# Fitting a nanobody to Yersinia gp38

A surface that mixes greasy side chains, charges and backbone polar groups poses a chemical problem: a binder must cover the hydrophobic parts without leaving buried polar groups unpaired. Here that surface belonged to the Yersinia tail assembly chaperone gp38, possibly a single domain of it, and the binder was a 114-residue nanobody. All structures and changes in binding came from computation, and none was measured.

Target sequence: MVYYSATLNGFIPAEWRFDGTYNINTWPGDAVLLSDKESDKYWKVTPAGGKVLGSVSGRPAWVDIPPITIDELIYCAVQNKRVRKEVADSEIDWRQDAVDAEEASKKEISELAAWKKYRVALMRIDISKAPDINWPESPNVA

Starting nanobody: QVQLVETGGGLVQPGGSLRLSCTASGFIFEHFEMTWYRQAPGKQRELVAVIFSDDDPPNYTDSVRGRFTISRDNTKNMVYLQMNSLKPEDTAVYYCNVGSRLSWGQGTQVTVSS

In silico complex, binder last:
């Protein structure tokens, strides 16, 4: 026997309710005991294509996977750009310091130029065009 | 209140490795299966790996089997995803979750670029 919590969208074996595992403060207040039929349908069962485990009226149900939104597309592009820029900033900063200190090798000067070109390309990306973004290739790094 | 915080993402060359971490709170961690999902640019969020609370072997989506390893540390309330032999198609925001929960945190960005 198993409980379902809509808040967790997950299952708790019934034996854990009273064996000292949970108390009044840690037990999900929305937990409902499932019948054997409900448990067999949902617990540790792989969803059919296009479906995901969800909740209807506090009980488990197979629901449609939500369609991808424009906000999700933009969010993913923003995160990708942020990570690429953070690396570019780091690779530029120490190489620029080497140049400014007149200690840079020929390789470091060449790599600095490549990273600066890459960062310019990143800053020109229009995130509102997600997912149709041509990401520049990062320079080779050691 | 369930809280899941993902870290460890970054930019890496193809063939490289990253280790993602997830810190969990607000539930009895060792009693629940834990999951990694990802959302690649232009795609719906997809399951990557599941680690169970018992001795059952972890499960993986086919595209990562043999390259990724999910693990957990019940004493630290942490889940990990070791990602080896990374490919450009692994580029995504990666999310940790408990069970099949449909509420998501900020995730951690993995970018694999040649």
């Amino acid at each position: 026997m198993v409980y379902y919590s809509a808040t967790l969208n997950g299952f708790i074996p019934a034996e854990w309710r009273f064996d000292g595992t949970y108390n009044i403060n840690t037990w999900p207040g929305d937990a409902v005991l499932l019948s054997d039929k409900e448990s067999d349908k949902y617990w540790k069962v792989t969803p059919a294509g296009g479906k995901v485990l969800g909740s209807v009226s506090g009980r488990p149900a197979w629901v449609d996977i939500p369609p991808i939104t424009i906000d999700e597309l933009i969010y993913c592009a923003v995160q990708n750009k942020r990570v690429r820029k953070e690396v570019a900033d780091s690779e530029i900063d120490w190489r620029q310091d080497a140049v400014d200190a007149e200690e840079a090798s020929k390789k470091e000067i060449s790599e600095l130029a490549a990273w600066k070109k890459y960062r310019v390309a990143l800053m020109r990306i229009d995130i509102s065009k997600a997912p149709d973004i041509n990401w520049p290739e990062s320079p080779n790094v050691a | 209140q369930v809280q899941l915080v993902e870290t460890g993402g970054g930019l890496v060359q193809p063939g490289g490795s990253l280790r993602l971490s997830c810190t969990a709170s607000g539930f009895i961690f060792e009693h629940f299966e834990m999951t990694w999902y990802r959302q690649a640019p232009g795609k719906q969020r997809e399951l990557v790996a599941v680690i169970f609370s018992d001795d059952d072997p972890p499960n993986y989506t086919d595209s990562v089997r043999g390259r990724f390893t999910i693990s957990r540390d019940n004493t630290k309330n942490m889940v990990y995803l070791q990602m080896n032999s990374l490919k450009p198609e692994d580029t995504a925001v990666y999310y940790c979750n408990v069970g099949s929960r449909l509420s998501w945190g900020q995730g951690t960005q993995v970018t694999v670029s040649s």

Residues are numbered sequentially along each chain, without an antibody numbering scheme. In the starting model, the binder's CDR1 lay against target W16, T21 and Y22, its CDR2 reached target K44, and its CDR3 met target N9, V52 and L53. The framework rested along a helical stretch that included target C76, N80 and V87. Every mutation below was made in the binder.

## Trial 1: V98A

V98A, in CDR3, was predicted to be deleterious. The valine had only grazed target L8, and the alanine variant could not be placed reliably on the target. So faint a contact hardly explained the loss; the branched side chain may have supported the loop itself.

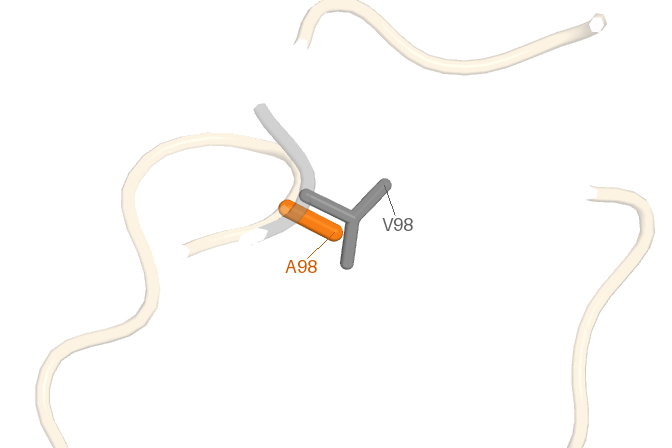
V98A is shown with no target residue near enough to draw; in the close-ups, old side chains are gray, new ones orange and target residues blue. Each close-up shows one of several predicted models, with close polar atoms joined by dashes; a bond that most other predictions lack is treated as absent in the text.

## Trial 2: I28A

The calculation strongly disfavored I28A in CDR1. Isoleucine had rested against target Y22, and with alanine no trustworthy binding arrangement emerged. A methyl group covers far less of an aromatic ring, so the starting pose may have relied on this hydrophobic contact.

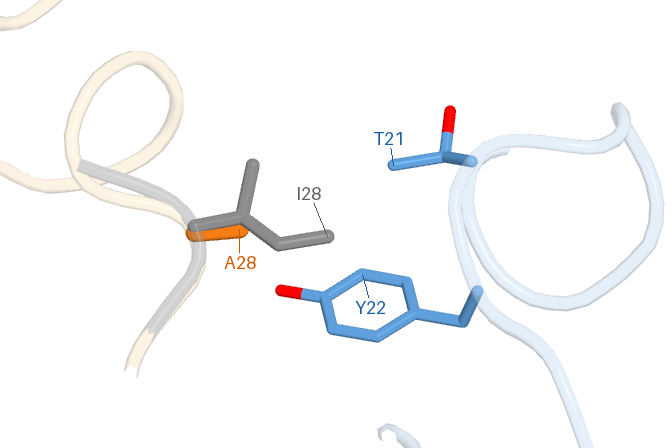
I28A is shown beside target T21 and Y22, with the variant laid onto the earlier pose.

## Trial 3: D54T

With D54T in CDR2, predicted affinity was lower. Aspartate had formed a salt bridge with target K44, whereas the threonine variant's position on the target was uncertain. Threonine can hydrogen-bond but carries no charge to balance a lysine, a plausible reason for the decline. The starting design remained the running best.

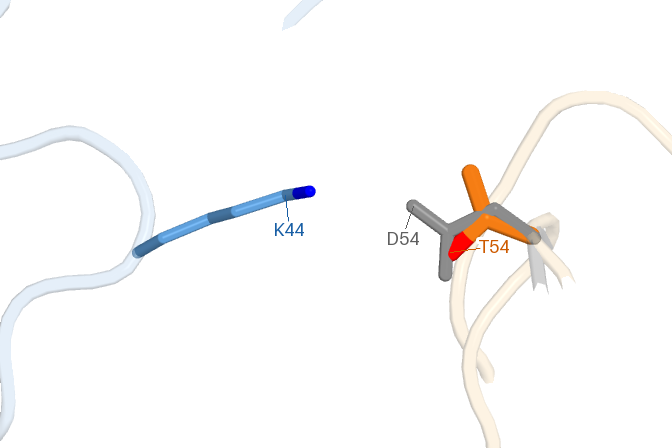
D54T is shown near target K44, with the variant laid onto the earlier pose.

## Trial 4: S100Y

S100Y, in CDR3, came out far ahead in the prediction and became the running best. Serine had touched target L53 and made a backbone hydrogen bond to target N9. Tyrosine instead lay against target P47 and joined target L53 through a backbone-to-backbone hydrogen bond. Aromatic faces suit proline rings, and that pairing may have steadied the loop.

Binder Q39 also gained target I68, and binder R101 settled against target N9. Binder I28 left target Y22, among other losses, so that contact was evidently dispensable in this arrangement.

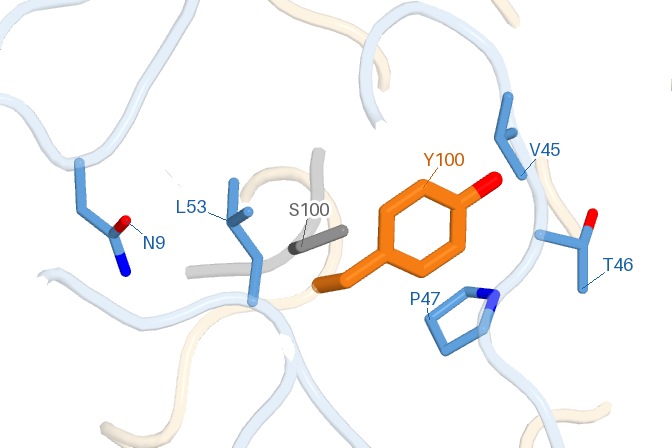
S100Y is shown with target N9, V45, T46, P47 and L53.

## Trial 5: R101T

R101T, in CDR3, was predicted to be neutral. Threonine kept arginine's contact with target N9 but lacked its hydrogen bond to the backbone of target L8, while binder Q44 gained a bond to the backbone of target I65. Arginine's length and charge thus seemed unnecessary here. The mutation was not carried forward.

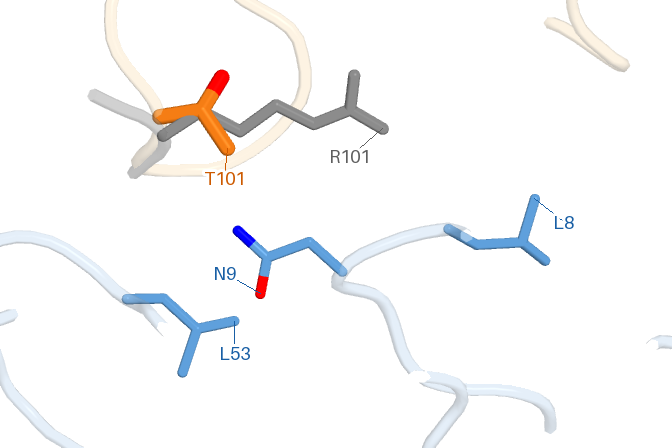
R101T is shown with target L8, N9 and L53.

## Trial 6: D56R and R101F

When D56R in CDR2 was combined with R101F, the modelled interface deteriorated sharply, and no dependable pose was found. Binder D56 had formed a salt bridge with target K44, so arginine plausibly turned attraction into repulsion. Phenylalanine, meanwhile, had no side-chain donor to offer the backbone of target L8. The two effects could not be separated.

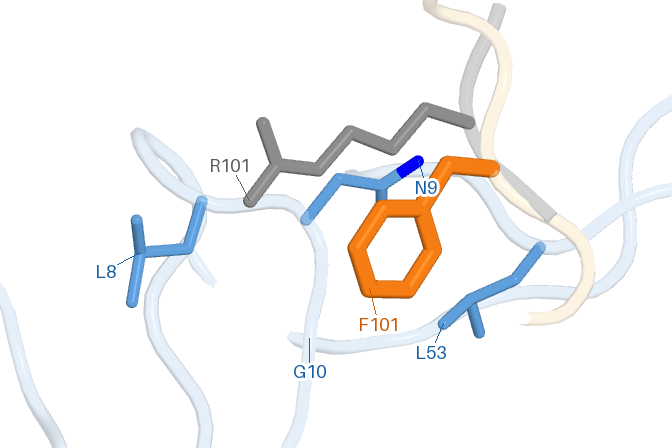
R101F is shown with target L8, N9, G10 and L53.

## Trial 7: H31N

H31N, in CDR1, came out behind in the prediction. Histidine had nestled against target W16, T21 and Y22 and hydrogen-bonded to Y22. Asparagine preserved that bond and both aromatic contacts but lost T21, and a new contact between binder Y100 and target L53 did not compensate. The histidine ring probably filled this patch better than a small amide.

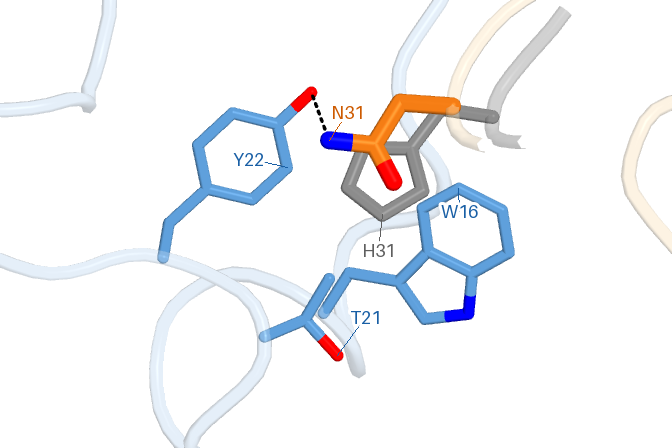
H31N is shown with target W16, T21 and Y22.

## Trial 8: Y100S and L102Y

Together, Y100S and L102Y in CDR3 were disfavored by the calculation. The restored serine gave up target P47 and returned to backbone bonding with target N9. Binder L102 had touched target V52, V63 and P66, of which tyrosine retained only P66. Several starting contacts reappeared, including binder I28 against target Y22. Undoing S100Y probably contributed, although the second mutation also gave up hydrophobic contact.

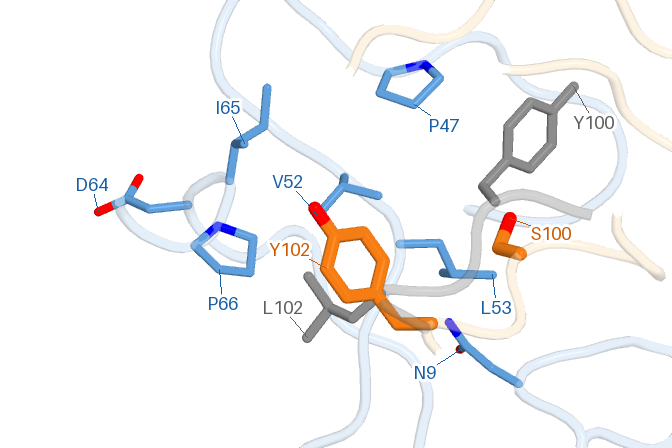
L102Y and Y100S are shown with target N9, P47, V52, L53, D64, I65 and P66.

## Trial 9: D56W and Y100H

Predicted affinity was much lower with D56W and Y100H, and the variant's placement was too uncertain to interpret. Tryptophan removed a charge partner of target K44, while histidine offered a smaller, more polar ring where tyrosine had met target P47. Either could have been responsible.

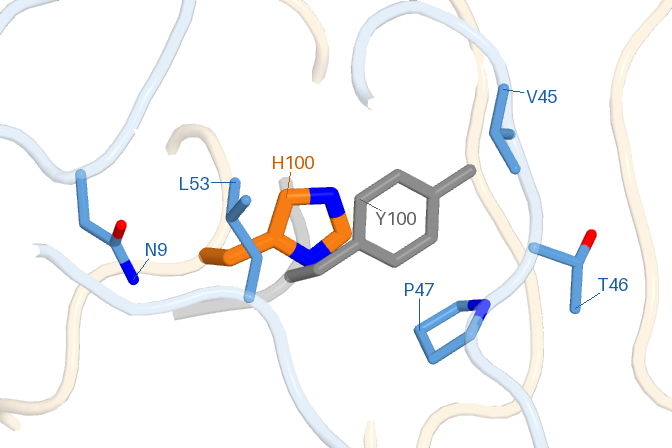
Y100H is shown with target N9, V45, T46, P47 and L53.

## Trial 10: Y100G and R101T

The pair Y100G and R101T was predicted to be strongly deleterious. Glycine lost target P47 and the backbone pairing with target L53, bonding to target N9 instead, and threonine only brushed N9. Binder G99 and N59 gained hydrogen bonds to target N9 and T46, respectively. Because R101T alone had been neutral in the prediction, the likelier cause was exchanging a large ring for flexible glycine.

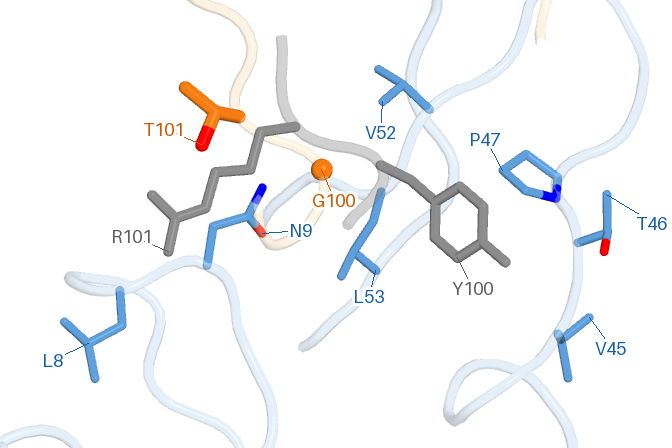
Y100G and R101T are shown with target L8, N9, V45, T46, P47, V52 and L53.

## Trial 11: S53D and Y100Q

S53D in CDR2, made with Y100Q, fell far behind in the prediction. Binder S53 had lightly touched target W16, whereas aspartate found no consistent partner. Glutamine behaved like the original serine at position 100, touching target L53 and bonding through the backbone to target N9, without reaching target P47. The salt bridge from binder D56 to target K44 also disappeared. Neither mutation could be blamed alone, and the S100Y design remained the running best.

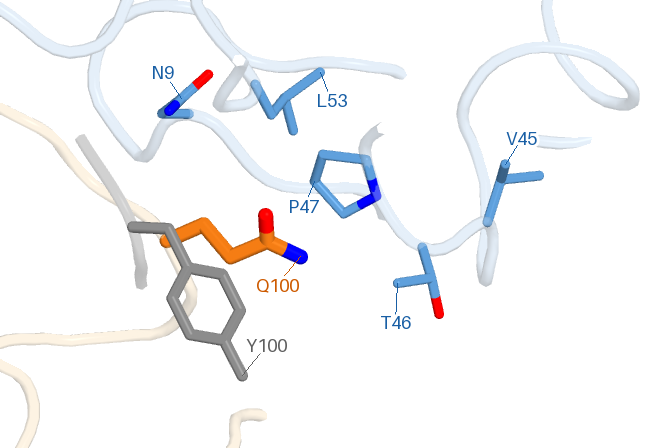
Y100Q is shown with target N9, V45, T46, P47 and L53.

## Trial 12: F52W and L102Y

With F52W in CDR2 and L102Y, the modelled interface improved, and both were carried into the new running best. Tryptophan, like phenylalanine, lay against target K44, offering a broader ring to the lysine. Tyrosine 102 traded leucine's contacts with target V52, V63 and P66 for target N9 and G54, plus a hydrogen bond to the backbone of target S55.

The pose shifted. Binder Y100 left target P47 and L53 and now rested against target L8, while framework L47 covered target T46 and P47, and framework Y37 reached target I65. Neither mutation was isolated, but L102Y had made different contacts in trial 8, suggesting that its role depended on its neighbors.

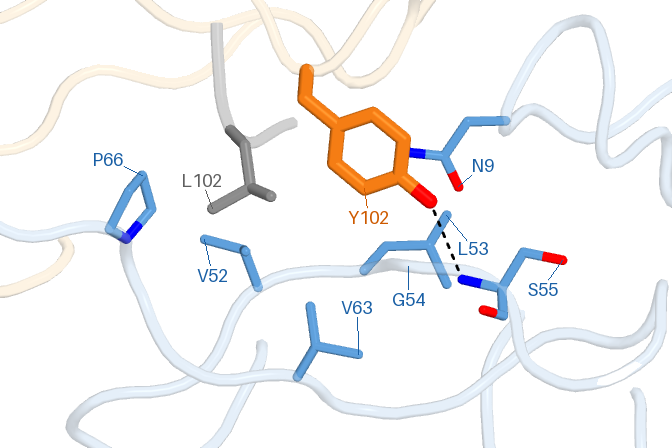
L102Y is shown with target N9, V52, L53, G54, S55, V63 and P66.

## Trial 13: W52Y and R101T

W52Y with R101T was heavily disfavored by the calculation. Tyrosine 52 did not maintain tryptophan's contact with target K44, while threonine met target N9 where arginine had skimmed target L8. The pose moved, parting binder Y37 from target I65 and binder L47 from target P47. Loss of the tryptophan was the more plausible cause, though R101T had been tested alone only in the earlier pose.

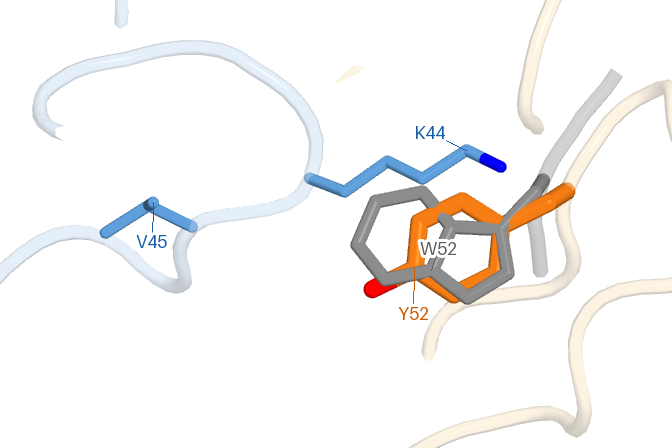
W52Y is shown with target K44 and V45.

## Trial 14: S53A and Y100L

S53A and Y100L gave a much lower predicted affinity. Alanine, like serine, made only glancing contact with target W16. Leucine lost tyrosine's contact with target L8 and scarcely reached target N9, and binder Y102 came away from target N9 and G54. Hydrophobicity alone seemed insufficient at position 100, although the accompanying mutation left some doubt.

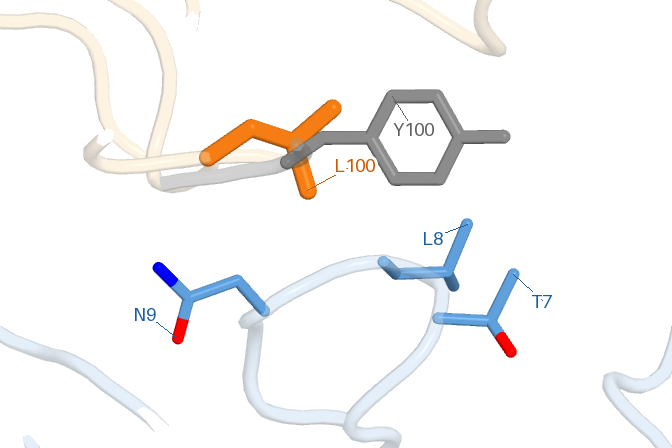
Y100L is shown with target T7, L8 and N9.

## Trial 15: Y100Q

On its own, Y100Q was predicted to be highly deleterious. Glutamine abandoned target L8, touched target L53 and made a backbone hydrogen bond to target N9. As the pose shifted, binder Y37, L47 and Y102 lost target I65, P47 and G54, respectively. This isolated mutation suggested that the tyrosine helped hold the wider interface in place.

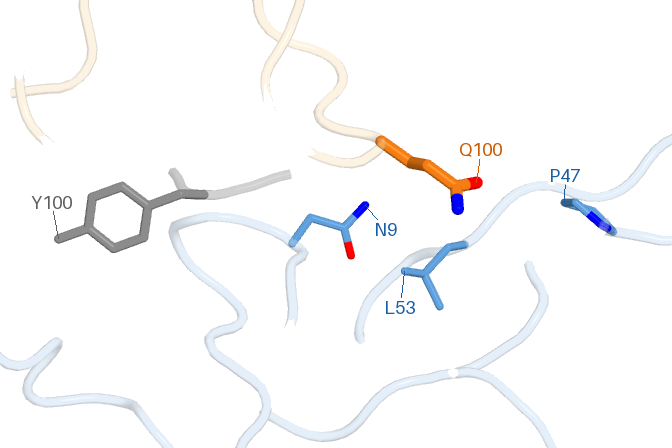
Y100Q is shown with target N9, P47 and L53, with the old binder laid onto the new pose.

## Trial 16: S53N and G99H

The modelled interface deteriorated greatly with S53N and the CDR3 mutation G99H. Asparagine made fuller contact with target W16 than serine had, but histidine lost glycine's backbone hydrogen bond to target N9. The pose changed, and binder Y102 slid from target N9 and G54 to V52 and P66. A side chain at position 99 may have distorted the loop, but neither mutation was tested alone.

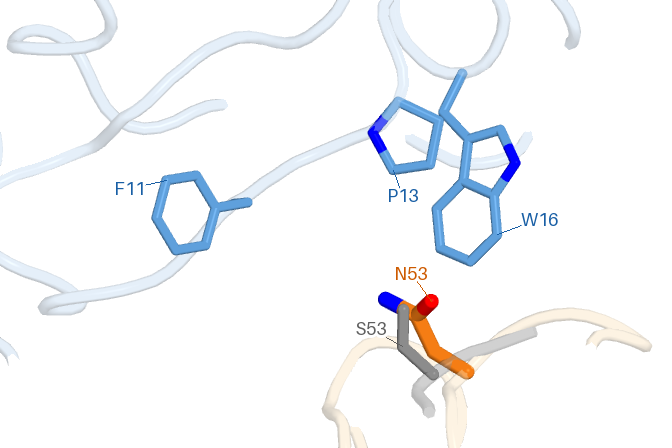
S53N is shown with target F11, P13 and W16.

## The resulting design

The best design overall came from trial 12 and carried F52W, S100Y and L102Y. It came out far ahead of the start in the prediction, with moderate confidence in its modelled interface.

Final nanobody: QVQLVETGGGLVQPGGSLRLSCTASGFIFEHFEMTWYRQAPGKQRELVAVIWSDDDPPNYTDSVRGRFTISRDNTKNMVYLQMNSLKPEDTAVYYCNVGYRYSWGQGTQVTVSS

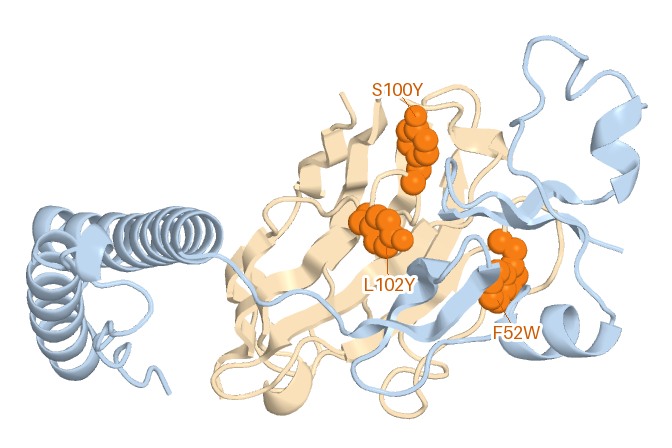
The whole final complex is shown with the target pale blue, the binder pale orange and the side chains that differ from the start as orange spheres.

## What this target wants from a binder

The clearest preference in the predictions was for tyrosine at binder position 100, which met target P47 in one pose and L8 in the final one. Beside it, they favored keeping G99, bonded through its backbone to target N9, and installing Y102 jointly with W52, so that Y102 reached the backbone of target S55.

Around target K44, the predictions favored acidic and aromatic partners: binder D54, D56 and W52, with direct evidence for D54 alone. At target W16, T21 and Y22, they preferred the ring of binder H31 to an amide. Framework Y37, L47, Y95 and W104 covered target P47, I65, P66 and I68, although these binder positions were never mutated.

The predictions argued against smaller or nonaromatic residues at binder position 100 and against removing negative charge near target K44. Trimming binder V98 or I28 was also disfavored, at least in the starting pose.